The target is a DUF5655 domain-containing protein from Desulfovibrionaceae. Its binding site spans several beta strands and nearby loops, with a mixture of charged and nonpolar side chains.

Target sequence: MSAVCPQDVRDFLDNWQADPLKAKEAFVVYKDFLVGLSGVSLDFKARPGISYSLRARHEAQRKRELFVLVDVVDDEPESRWLSVCFYADMITDPDEKGDYVPEGLMGEDACCFNLDEDDAAMRAYIAARLAEAARAAAAGA

Starting design, a helical minibinder of 83 residues: SKMDEFIKYLYRKLKFFNKKNPVAKVIKKVIDNLYSKSFSKHVDLFTELENAFSENLKDLSKSDIKFFKFIYRVIKEKMDFYQ

Modelled complex:
């Protein structure tokens, strides 16, 4: 069963005009990937001027309420950027592009990735981490 | 501990940040308070960091901007956790 995209996400995207960093394109790709997954549910928390957080949970998860936050950082709406955060033990970071944050996600250690430039390689790298986290979540992590 | 090592890492990164830029003082305040029990009461630090950054962006190197954005993400996540 595919995830249901929250209506607030569509409204947010309709109002997102300036995108010099191509963060909107990346957000849509990650959202569409998550929507296409079986067993995933989405939640969206809007904090205008601060962040818009898309959270995903897999029904198989037994210990955690989510496996990713795909956050749009909105401190400068004309130049938004993404911060994509995972539990550190659900992904690998082979190119060492992530930032380790002790207790940074629901009290557990996190690994977070910034998409703060128009960087196609980083967009693809984050997409691979997202797929990795989804597989771990589906296995019950 | 991993937390102690992380805090040491943050202070090392700050050591190489442009110290003439006023943002550096605000980042230090954030690091000083990052794992304190009173951190959730420092919502002003988030706003202070935003204001200092927006006022001083042109004077920062690419690596300084990346460290700022990392710090910004860290405090946003902790703020969300306590809400």
């Amino acid at each position: 069963m595919s995830a249901v995209c929250p209506q607030d996400v569509r409204d947010f995207l309709d109002n997102w005009q300036a995108d010099p960093l191509k963060a909107k394109e990346a957000f849509v790709v990650y959202k569409d990937f998550l929507v296409g997954l079986s067993g995933v549910s989405l939640d969206f928390k809007a904090r205008p001027g601060i962040s818009y957080s898309l959270r995903a949970r897999h029904e198989a998860q037994r210990k955690r309420e989510l496996f990713v936050l795909v956050d749009v950082v909105d401190d400068e709406p004309e130049s938004r950027w993404l911060s994509v955060c995972f539990y550190a033990d659900m992904i690998t970071d082979p190119d060492e592009k992530g930032d380790y944050v002790p207790e940074g996600l629901m009290g557990e250690d996190a690994c977070c990735f910034n998409l703060d430039e128009d960087d196609a390689a980083m967009r693809a790298y984050i997409a691979a981490r997202l797929a990795e986290a989804a597989r771990a979540a589906a296995a019950g992590a | 501990s991993k937390m102690d090592e992380f805090i040491k890492y943050l202070y090392r990164k700050l050591k190489f940040f442009n110290k003439k830029n006023p943002v550096a003082k605000v980042i230090k305040k954030v690091i000083d308070n990052l794992y304190s029990k009173s951190f959730s009461k420092h919502v002003d630090l988030f706003t202070e960091l935003e204001n200092a950054f927006s006022e001083n962006l042109k004077d920062l190197s690419k690596s300084d901007i990346k460290f700022f954005k990392f710090i910004y993400r860290v405090i946003k996540e902790k703020m969300d956790f306590y809400q």

All structures and binding outcomes here are computed, and none has been measured. Each mutant is made from the best design so far and compared with it.

## Mutant 1: L57K

What does L57K, in the binder's third helix, do?

Prediction: Predicted affinity rises sharply, and the edit is carried forward. The starting design cannot be placed reliably on the target, whereas the mutant docks with Lys57 in a salt bridge to the target's loop residue Glu76. This charge pairing, which leucine cannot offer, probably helps position the helix.

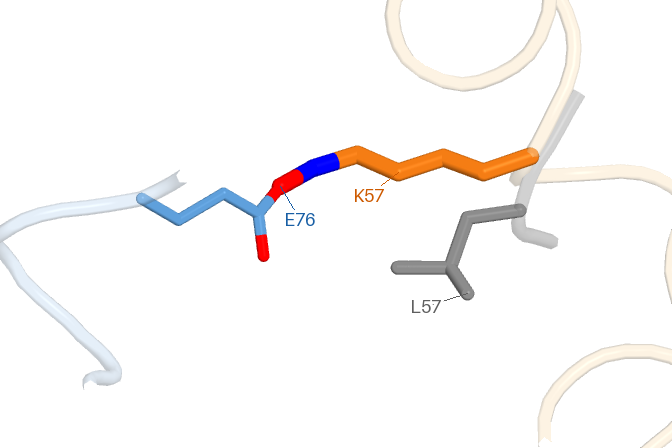
L57K beside target Glu76, with the old side chain in gray, the new one in orange and target residues in blue. In every panel, a dashed line is a polar contact in that particular model; a bond that most other predictions lack is treated as absent in the text.

## Mutant 2: F46I

How does F46I, in the same helix, fare?

Prediction: The mutant underperforms in silico, so Phe46 stays. Its ring rests against the target's strand residue Ile50, which isoleucine only grazes. Both are hydrophobic, but the shorter, branched side chain seems to lack the reach.

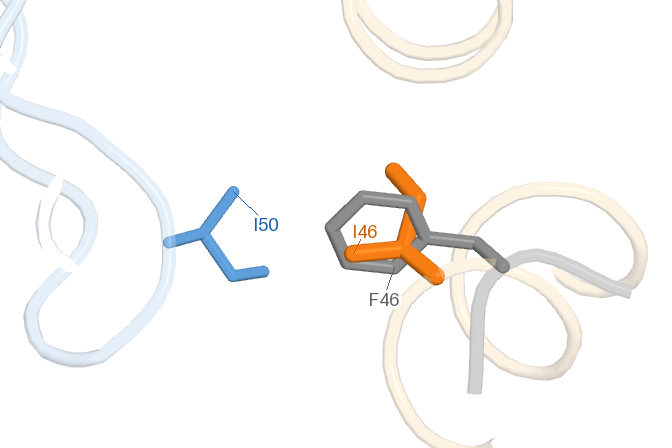
F46I next to target Ile50.

## Mutant 3: F6G

What happens with F6G in the first helix?

Prediction: This is expected to be a far weaker binder, and it is set aside. Phe6 lies against target Val101 and Pro102, and with glycine no dependable binding mode emerges. Removing the side chain gives up that nonpolar contact and may also loosen the helix.

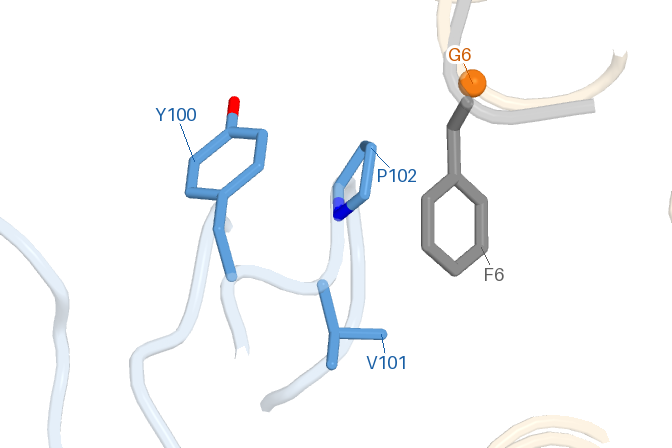
F6G laid onto the earlier design's pose, with target Tyr100, Val101 and Pro102.

## Mutant 4: F6M

And what of methionine at that position, F6M?

Prediction: It too is predicted to bind far worse, and Phe6 is retained. Methionine still meets target Pro102 but misses Val101, while binder Lys66 loses its salt bridges to target Asp116 and Glu117. Together with glycine, this suggests that the spot suits a broad ring.

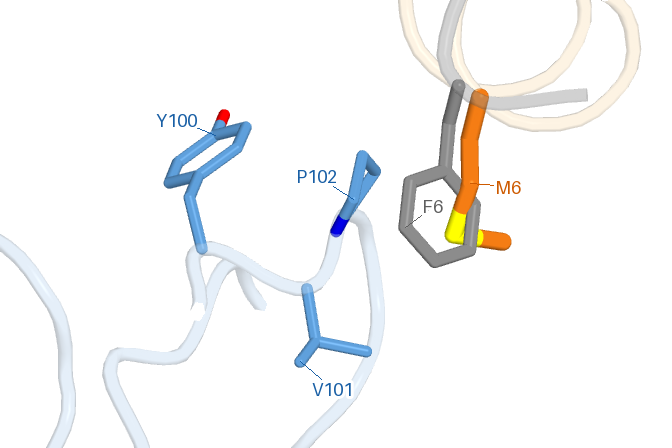
F6M near target Tyr100, Val101 and Pro102.

## Mutant 5: F81L

What follows from F81L in the fourth helix?

Prediction: Predicted affinity falls steeply, and the edit is dropped. Leucine touches target Met106 and Gly107 just as phenylalanine does, so the local contacts do not explain the loss. Elsewhere, binder Glu77 comes close to the target's similarly charged Asp71, which may contribute.

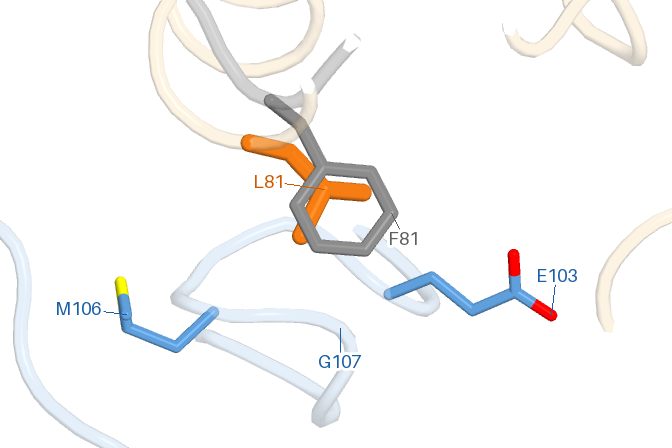
F81L with target Glu103, Met106 and Gly107.

## Mutant 6: E50Y

How does the design respond to E50Y in the third helix?

Prediction: The mutant is inferior by the score and is not kept. Glu50 sits near the target's acidic Asp75, and tyrosine replaces that repulsion with packing. However, binder Tyr72 loses contact with Asp75, and binder Lys76 with target Ile50, which may outweigh the relief.

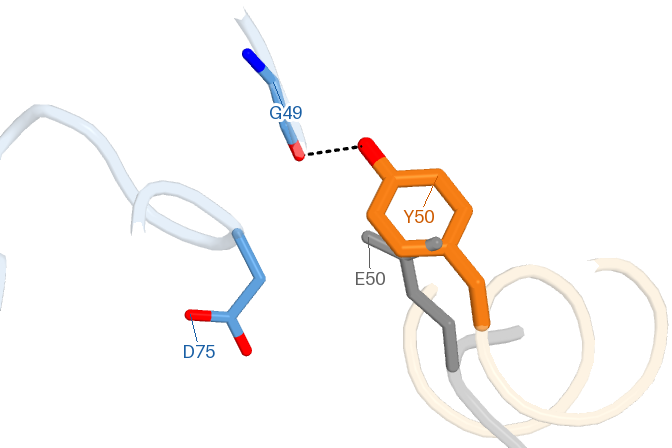
E50Y beside target Gly49 and Asp75.

## Mutant 7: T47F

What is the effect of T47F, also in the third helix?

Prediction: It outperforms the best design so far in silico and takes its place. Thr47 has no lasting contact with the target, but phenylalanine reaches Ile50, the target residue that binder Phe46 also covers. Burying more of this nonpolar side chain plausibly explains the gain, although contacts around target Pro102 also rearrange.

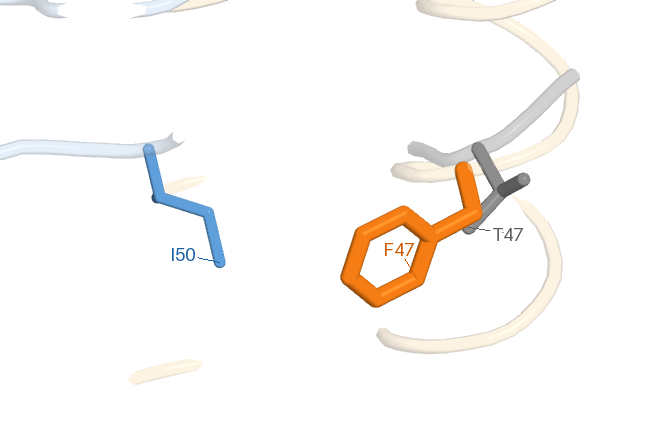
T47F next to target Ile50.

## Mutant 8: K57H

Where does K57H leave the design?

Prediction: It is predicted to bind worse, so Lys57 remains. The salt bridge to target Glu76 gives way to a marginal contact. Histidine is shorter and mostly uncharged at neutral pH, so this result, like that for leucine, points to a need for a long, positive side chain.

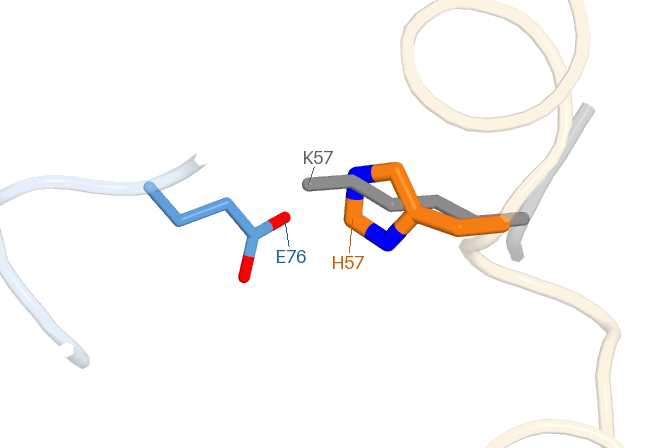
K57H beside target Glu76.

## Mutant 9: K76R

What comes of exchanging basic residues in the fourth helix with K76R?

Prediction: The mutant underperforms by a wide margin in silico and is discarded. Lys76 pairs with target Asp71 and lies against Ile50 and Ser51, close to the positive Arg47. Arginine keeps the salt bridge but loses the Ile50 and Ser51 contacts, and binder Lys66 parts from target Asp116 and Glu117. Its bulkier tip may fit poorly here.

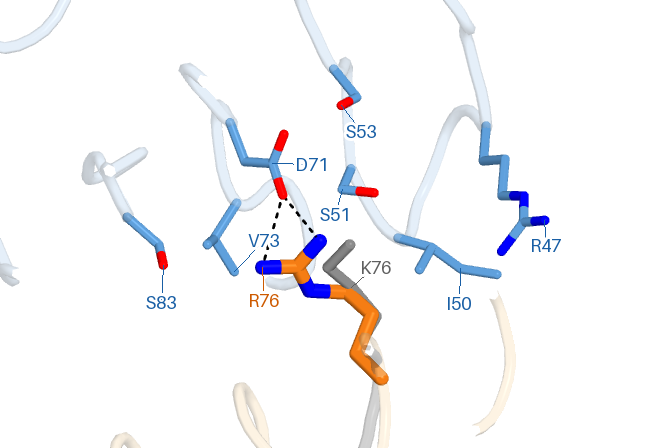
K76R among target Arg47, Ile50, Ser51 and Asp71.

## Mutant 10: K62Q/R73S

How do the fourth-helix edits K62Q/R73S fare together?

Prediction: A much weaker binder is expected, and neither edit is kept. Gln62 loses the salt bridge that lysine makes to target Glu117. Arg73 pairs with target Asp99, hydrogen-bonds to Asn114 and lies over Ser83 and Cys112, whereas serine only skims the strands. The binder also shifts, and the loss cannot be assigned to either edit alone.

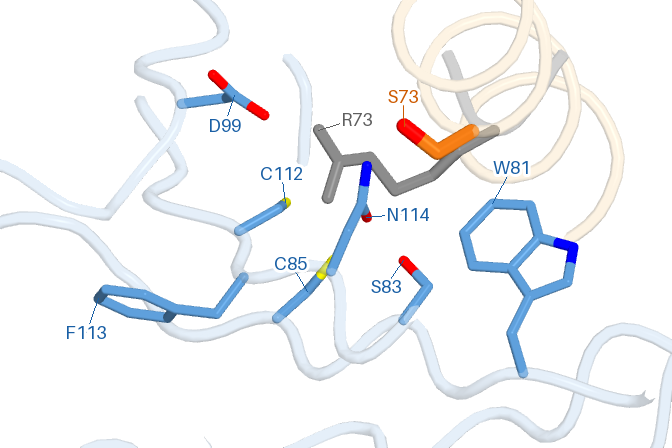
R73S with target Ser83, Asp99, Cys112 and Asn114.

## Mutant 11: Y72I/F81L

What about Y72I/F81L, in that same helix?

Prediction: The pair is far inferior by the score and is rejected. Tyr72 had rested on target Val73 and Asp75, and Phe81 on Met106 and Gly107, but the mutant has no reliable docked arrangement. Since F81L is already very costly alone, the effect of Y72I remains uncertain.

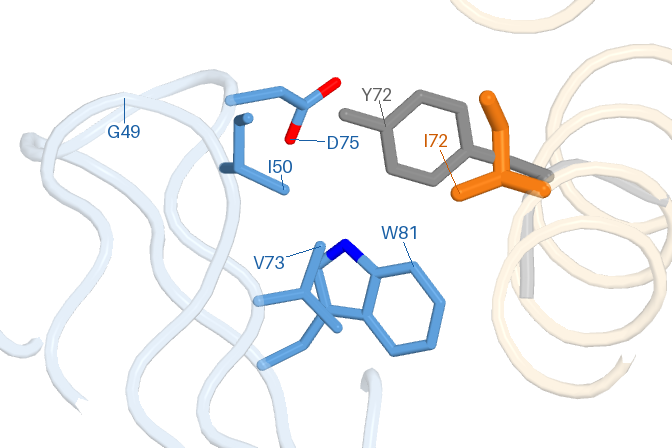
Y72I laid onto the earlier design's pose, near target Val73, Asp75 and Trp81.

## Mutant 12: E50K

What does reversing a charge with E50K do?

Prediction: Predicted affinity rises, making this the best design so far. Where glutamate faced target Asp75 with a like charge, lysine forms a salt bridge and also hydrogen-bonds to the backbone of target Gly49. Binder Tyr72 gains a hydrogen bond to Asp75. Given the E50Y result, these new polar contacts probably matter more than simply removing the acid.

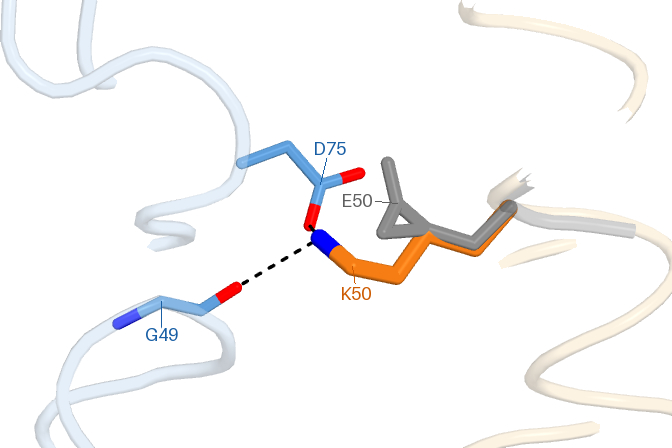
E50K beside target Gly49 and Asp75.

## Mutant 13: E77F

How does E77F, in the fourth helix, compare?

Prediction: Predicted affinity is essentially unchanged, and the edit is not adopted. Glu77 contacts target Gly104 and Leu105 and hydrogen-bonds to the Met106 backbone. Phenylalanine trades that bond for added packing against Cys85, Val101 and Cys112, while binder Lys66 loses its salt bridges to target Asp116 and Glu117. The gains and losses may cancel.

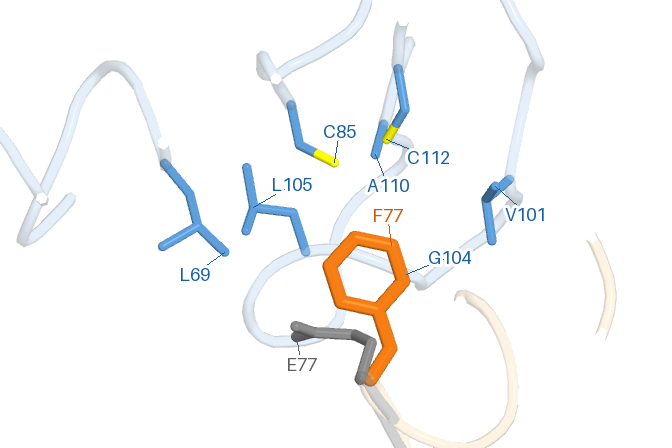
E77F among target Cys85, Val101, Gly104, Leu105 and Cys112.

## Mutant 14: K76L/E77F

What happens when neighbours change together in K76L/E77F?

Prediction: This mutant is predicted to bind better, and both edits are carried forward. Leu76 only brushes the target, giving up lysine's salt bridge to Asp71 and hydrogen bond to Ser51 but removing a positive charge near Arg47. Phe77 settles into a nonpolar target patch that includes Leu69, Cys85, Val101 and Leu105. Because E77F alone is neutral, K76L appears to supply the gain in this setting, perhaps by easing repulsion.

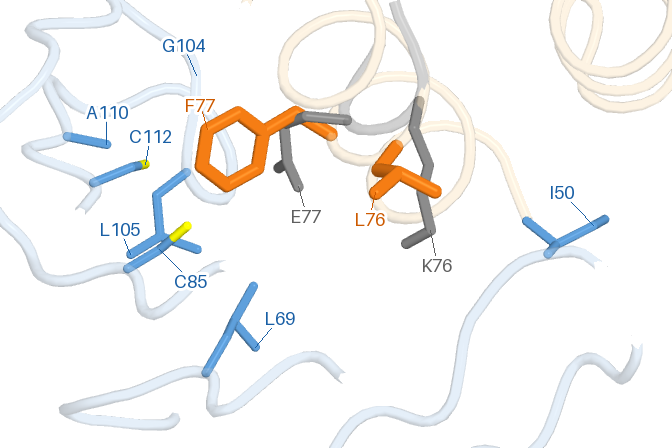
K76L/E77F with target Ile50, Leu69, Cys85, Leu105 and Cys112.

## Mutant 15: F77S

What does a small polar residue, introduced by F77S, do here?

Prediction: The mutant is about level by the score, so Phe77 stays. Serine abandons most of the nonpolar patch, touching target Gly104 and hydrogen-bonding to its backbone. That bond may compensate, or the ring's extensive packing may contribute less than its appearance suggests.

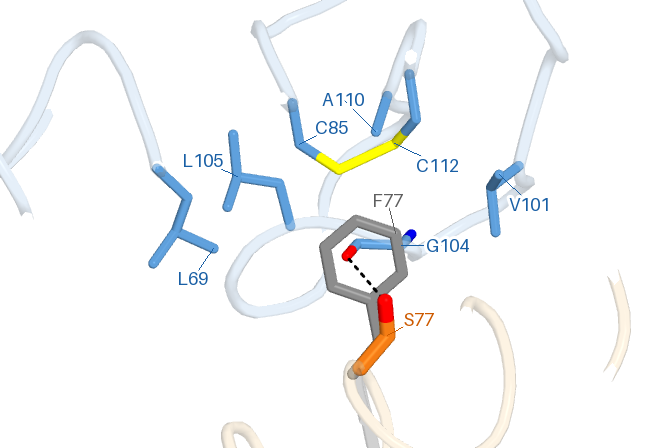
F77S near target Leu69, Cys85, Val101, Gly104 and Leu105.

## Mutant 16: F81W

How does a larger ring, from F81W, fare?

Prediction: It is expected to bind about equally well, and Phe81 is retained. Phenylalanine now contacts target Met106, and tryptophan reaches Gly107 as well. Set against the leucine result, this suggests that a large aromatic face matters here and that either ring will serve.

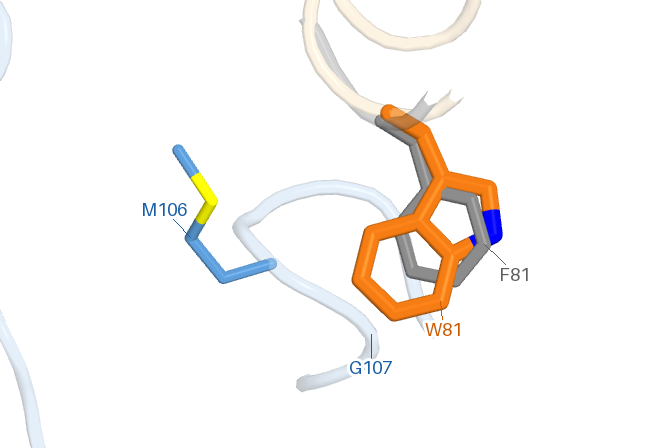
F81W beside target Met106 and Gly107.

## The resulting design

The overall best is mutant 14, which carries T47F/E50K/L57K/K76L/E77F and is predicted to bind far better than the start, with a confidently modelled interface.

Its sequence: SKMDEFIKYLYRKLKFFNKKNPVAKVIKKVIDNLYSKSFSKHVDLFFELKNAFSENKKDLSKSDIKFFKFIYRVILFKMDFYQ

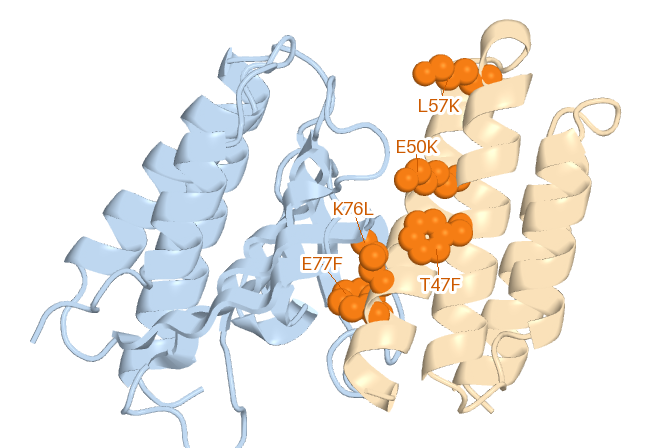
The whole complex, with the target in pale blue, the binder in pale orange and side chains that differ from the start as orange spheres.

## What does this target want from a binder?

The predictions favor aromatic side chains on the target's nonpolar spots: binder Phe6 at Pro102, Phe46 and Phe47 at Ile50, and phenylalanine or tryptophan at position 81 against Met106. They also favor lysines at binder positions 50 and 57, facing the target's acidic Asp75 and Glu76.

Along the fourth helix, Tyr72 and Arg73 are well engaged, with Arg73 finally pairing with target Asp71, though neither is tested alone. Leucine is preferred to lysine at position 76 when Phe77 is present, while position 77 itself tolerates quite different side chains.

The predictions argue against replacing the rings at binder positions 6, 46 and 81 with nonaromatic residues, and against Tyr50, His57, Arg76 or the K62Q/R73S pair. Positive charge appears most useful where it meets a target acid without a basic neighbour, and broader contact alone does not ensure higher predicted affinity.